Side-chain substitutions in a minibinder against LolD

The target is the lipoprotein-releasing system ATP-binding protein LolD, from Bacteroidota: MSTLLHAHHIAKNYGDVSVLKDISLEVETGEFVAITGPSGSGKSTLLHILGGLDAADSGTLMFEGAPYPTASRDIDTFRNQSLGFVFQFHHLLPEFTALENLCMPGWIAGRKDMESRARHWAKALGVDHRLDHLPGALSGGEQQRVAVARALVHDPKLLLADEPSGNLDSQRSSELFDILQEVRRHSNVAMIVVTHATEWAAKADRALHLSDGAWRS

The starting binder is a helical protein of 71 residues: MSLFEKFLMLRKEYVSHAKGSVENGGKPTREKKQSIADRSEDLIEENKDDPENRDTVRKLRMMKDHILENM

The site on LolD includes a loop from Leu92 to Phe96, hydrophobic apart from Glu95, and a helix carrying Glu100, Met104, Pro105, Trp107 and Ile108. The binder meets it mainly with helices 1 and 3. All structures and outcomes here are computed predictions, with no binding measurements behind them.

Every substitution is in the binder, and each design is compared with the parent sequence, meaning the best one so far.

Q: His66, in helix 3, rests against target Leu93. What is the effect of changing histidine 66 to phenylalanine?

A: The substitution is predicted to be deleterious. No reliable placement of the binder emerges, but the position may need histidine's polarity or its smaller ring.

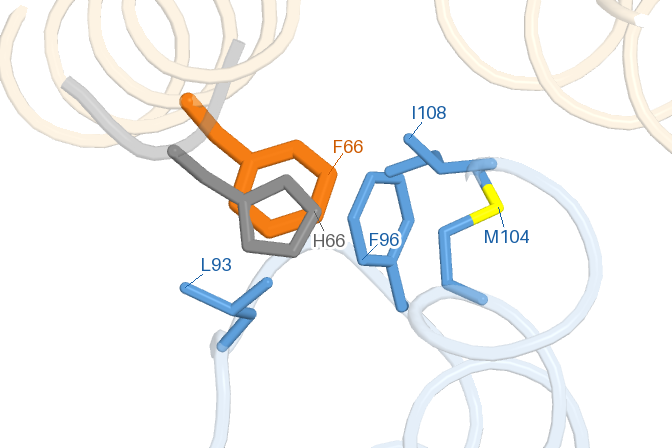
Histidine 66 to phenylalanine, with the old side chain in gray, the new one in orange, and target Leu93, Phe96, Met104 and Ile108 in blue. In every panel, a dashed line is a polar contact in that particular model; the text follows the consensus of the predictions, so the two can differ.

Q: Leu8, in helix 1, touches target Glu95. Lys59, in helix 3, forms a salt bridge with that glutamate and touches target Pro94. What about leucine 8 to valine with lysine 59 to arginine?

A: Predicted binding is reduced, and the new contacts are uncertain. Valine may fall short of Glu95, or arginine's broad tip may fit poorly; the two cannot be separated.

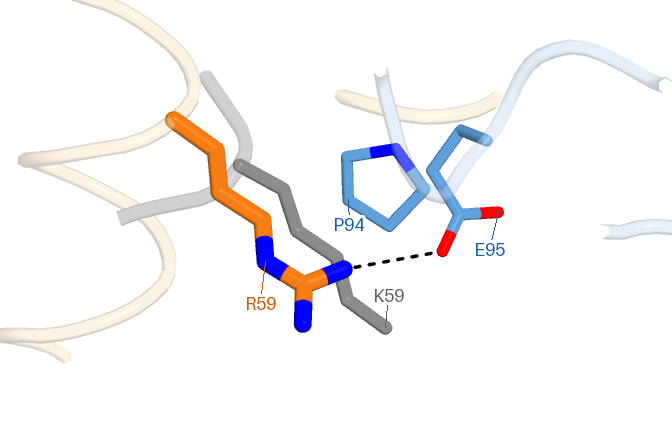
Lysine 59 to arginine, with target Pro94 and Glu95.

Q: Phe7, in helix 1, lies against target Glu95, while loop residue Lys27 grazes target Ile108 and Gly110. How does phenylalanine 7 to arginine with lysine 27 to leucine fare?

A: The design ranks worse and has no dependable binding geometry. Losing the ring's packing may outweigh any attraction to Glu95, though the loop substitution could equally be responsible.

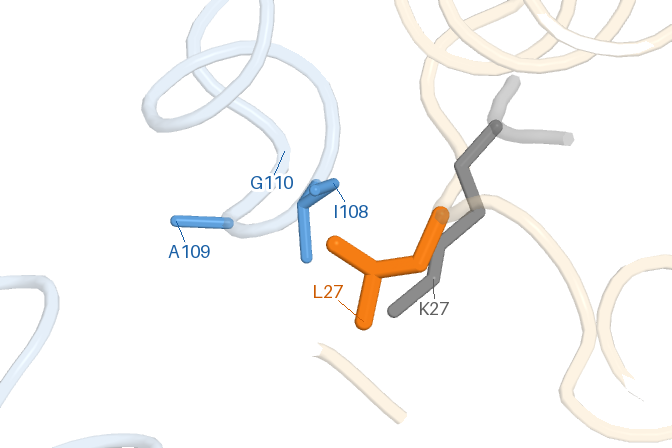
Lysine 27 to leucine, with target Ile108, Ala109 and Gly110.

Q: Lys19, in helix 1, lies on target Trp107. What follows from lysine 19 to alanine?

A: It is predicted to weaken binding. The modelled complex is uncertain, but a methyl group probably cannot cover the tryptophan ring as lysine's long chain does.

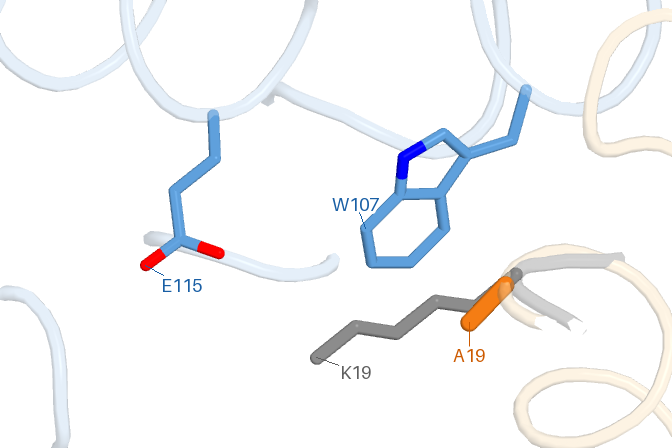
Lysine 19 to alanine, overlaid on the parent's pose, with target Trp107 and Glu115.

Q: Ala18, in helix 1, sits against target Met104. What does alanine 18 to proline do?

A: It is predicted to diminish binding, leaving the interface unresolved. Proline lacks the backbone hydrogen needed for helical hydrogen bonding, so it probably distorts the helix.

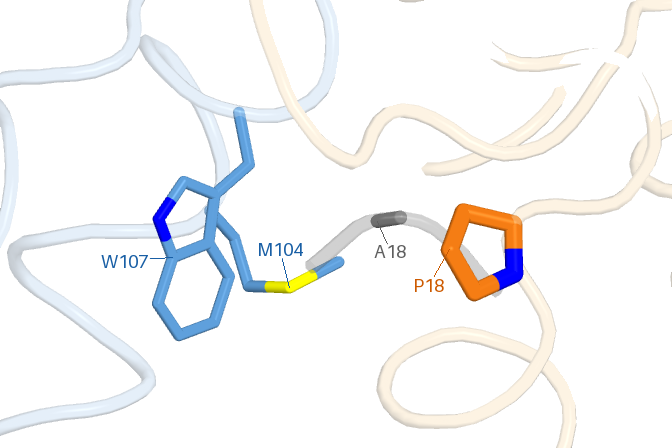
Alanine 18 to proline, overlaid on the parent's pose, with target Met104 and Trp107.

Q: Arg11, in helix 1, touches target Glu95 and Phe96, hydrogen-bonds to the Glu95 backbone and forms a salt bridge with target Glu100. Lys27 skims target Ile108 and Gly110. What about arginine 11 to valine with lysine 27 to glutamate?

A: This design ranks worse, with no trustworthy placement. Valine's side chain can make neither of arginine's polar interactions, a plausible cost, although the new glutamate may contribute.

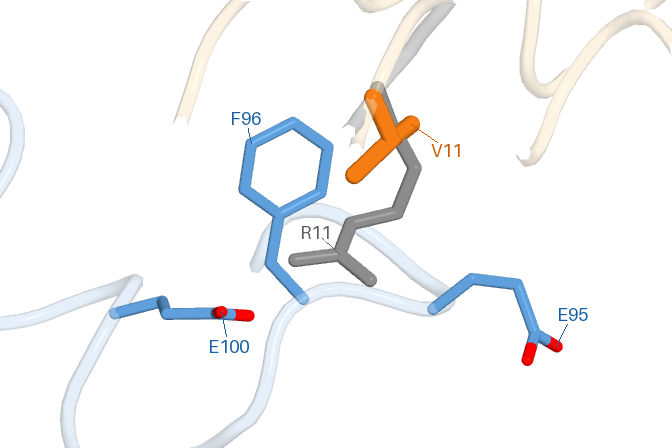
Arginine 11 to valine, overlaid on the parent's pose, with target Glu95, Phe96 and Glu100.

Q: Phe4, in helix 1, touches target Glu95, and Thr56, in helix 3, has no consistent target contact. How does phenylalanine 4 to arginine with threonine 56 to serine fare?

A: Predicted binding is improved, and both substitutions enter the parent sequence. Arg4 forms a salt bridge with Glu95, while Ser56 still makes no lasting contact. Arginine may suit this acidic neighbour better than an aromatic ring does, but neither substitution is tested alone.

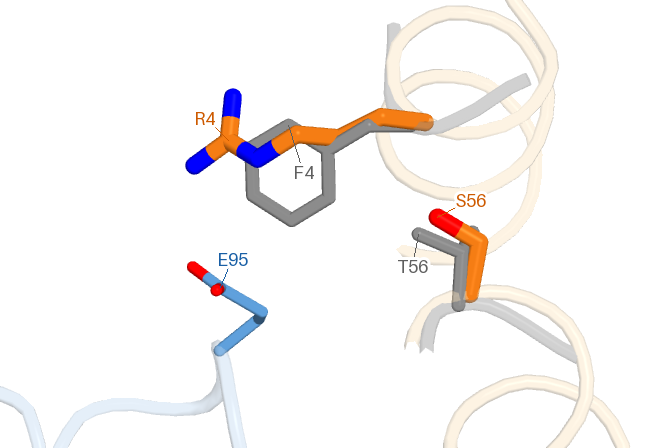
Phenylalanine 4 to arginine and threonine 56 to serine, with target Glu95.

Q: In helix 3, Ser56 has no regular partner on the target, and His66 touches target Leu93. What follows from serine 56 to threonine with histidine 66 to alanine?

A: The pair is predicted to be strongly deleterious, and its contacts cannot be assigned. Alanine may leave a gap beside Leu93, and restoring threonine may undo some of the earlier gain.

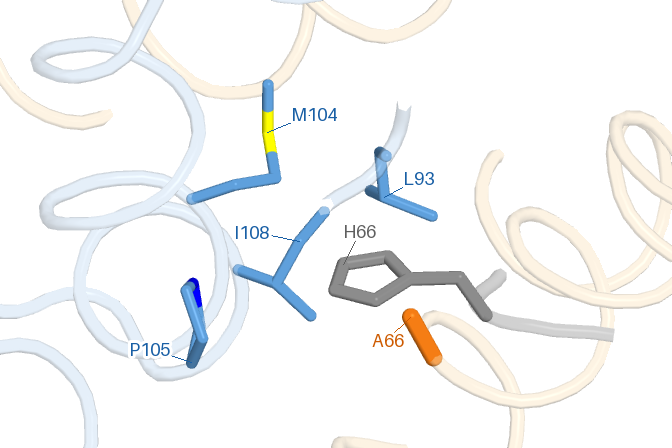
Histidine 66 to alanine, with target Leu93, Met104, Pro105 and Ile108.

Q: Ala18 meets target Met104, and loop residue Gly26 brushes target Gly110. What about alanine 18 to valine with glycine 26 to glutamate?

A: The design ranks far worse and lacks a convincing bound arrangement. Branched valine may crowd Met104, the loop may need glycine's backbone freedom, or both.

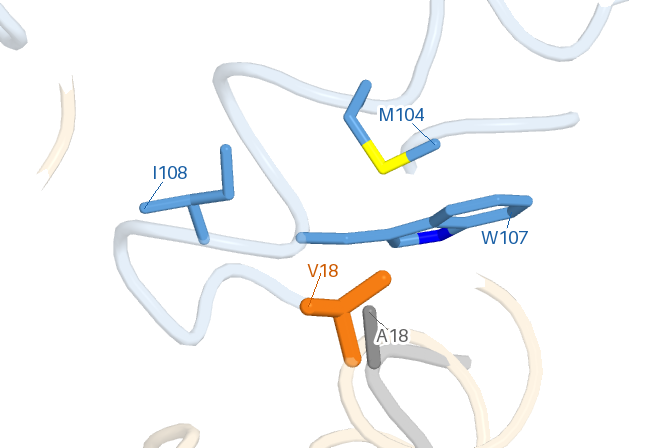
Alanine 18 to valine, with target Met104, Trp107 and Ile108.

Q: Gly25, in the same loop, lightly touches target Lys112. What does glycine 25 to glutamate do?

A: Predicted binding is reduced, despite the opposite charge nearby. The binder's placement is unclear; glycine perhaps permits a turn that glutamate makes less easily.

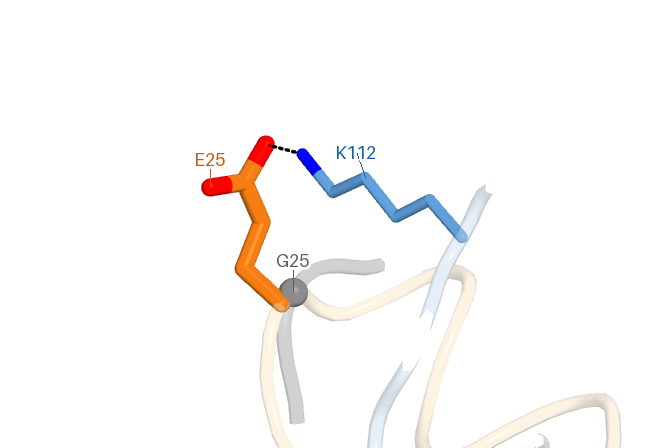
Glycine 25 to glutamate, with target Lys112.

Q: In the current parent sequence, Lys27 rests on target Ala109, while Lys59 touches target Pro94 and pairs with Glu95. How does lysine 27 to glycine with lysine 59 to histidine fare?

A: The combination is predicted to weaken binding greatly, and gives no reliable interface. Histidine, shorter and mostly uncharged, probably loses the salt bridge, while glycine removes a contacting side chain. Either could matter.

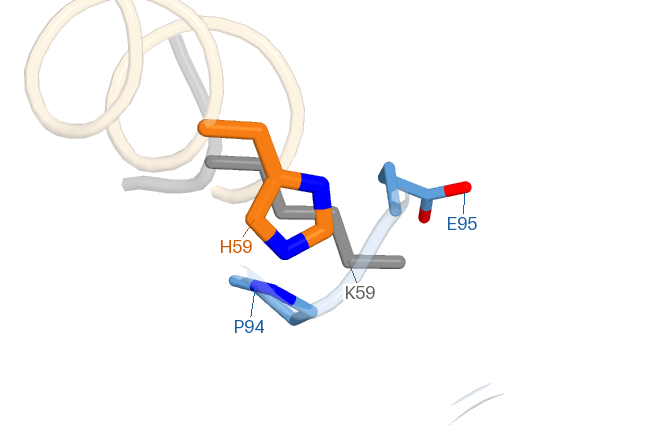
Lysine 59 to histidine, with target Pro94 and Glu95.

Q: Arg11 engages target Glu95, Phe96 and Glu100. What is the effect of changing arginine 11 to lysine?

A: It is predicted to boost binding greatly, and Lys11 joins the parent sequence. Lysine keeps the hydrogen bond to the Glu95 backbone, the contact with Phe96 and the salt bridge with Glu100, but no longer packs against Glu95. These contacts do not explain so large a gain; the slimmer side chain may simply fit more easily.

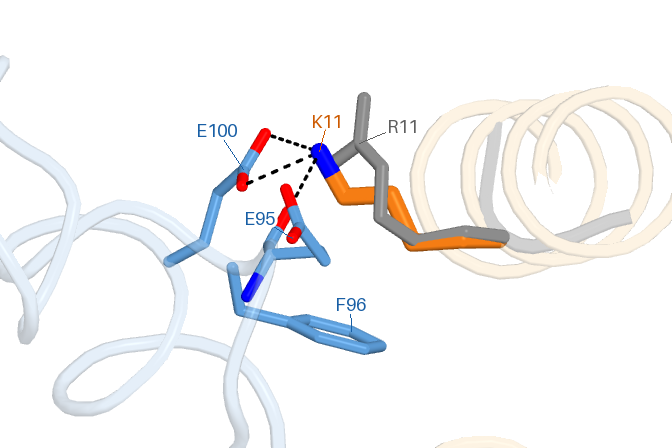
Arginine 11 to lysine, with target Glu95, Phe96 and Glu100.

Q: Lys19 still lies on target Trp107. What follows from lysine 19 to isoleucine?

A: Predicted binding is sharply reduced, with no well-defined complex. Together with the alanine result, this suggests that the position needs lysine's reach or charge, which a shorter nonpolar side chain cannot supply.

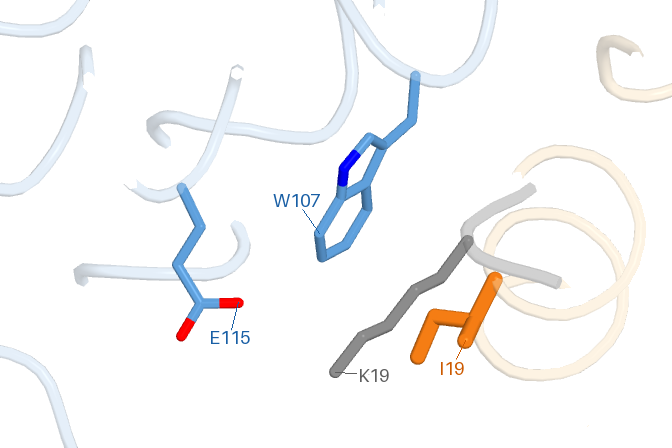
Lysine 19 to isoleucine, overlaid on the parent's pose, with target Trp107 and Glu115.

Q: Lys33, in helix 2, only grazes target Ile108. What does lysine 33 to leucine do?

A: It is predicted to be beneficial and is carried forward. Leu33 also only grazes Ile108, but binder His66 and Asn70 gain contacts with target Pro105. The effect may be indirect, with leucine adjusting how the binder's helices settle on the target.

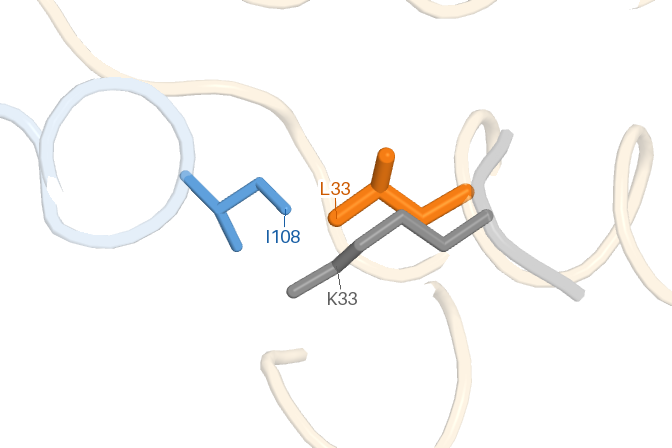
Lysine 33 to leucine, with target Ile108.

Q: Arg4 forms a salt bridge with target Glu95. What about arginine 4 to isoleucine?

A: The substitution is predicted to be neutral, and the parent sequence keeps Arg4. Ile4 makes no persistent target contact, so this salt bridge appears dispensable. The earlier gain may owe more to removing Phe4 or introducing Ser56.

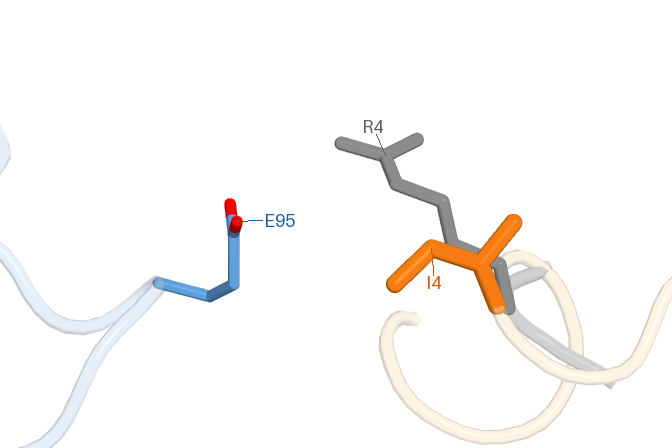
Arginine 4 to isoleucine, with target Glu95.

The best design overall carries Arg4, Lys11, Leu33 and Ser56. It ranks far better than the start, and its interface is predicted with confidence.

Its sequence is: MSLREKFLMLKKEYVSHAKGSVENGGKPTREKLQSIADRSEDLIEENKDDPENRDSVRKLRMMKDHILENM

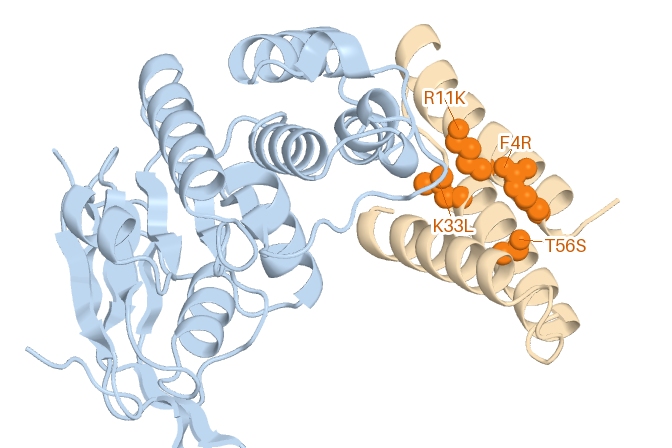
The final complex, with LolD in pale blue, the binder in pale orange and the side chains that differ from the start as orange spheres.

Against this target, the predictions favor lysine at three binder positions: 11, meeting target Glu100, Phe96 and the Glu95 backbone; 19, across target Trp107; and, on evidence from paired substitutions only, 59, beside target Glu95. They also favor small, helix-friendly alanine at 18 against target Met104, histidine at 66 against target Leu93 and Pro105, glycine at 25 and leucine at 33. Position 4 accepts arginine or isoleucine. Binder Tyr14, Val15, Val22, Pro28, Met62 and Met63 cover much of the hydrophobic surface in the model, although none is varied here.

The predictions disfavor proline at 18, alanine or isoleucine at 19, phenylalanine at 66 and glutamate in the loop after helix 1. Less certainly, they argue against giving up Phe7, Leu8 or the positive charge at 11.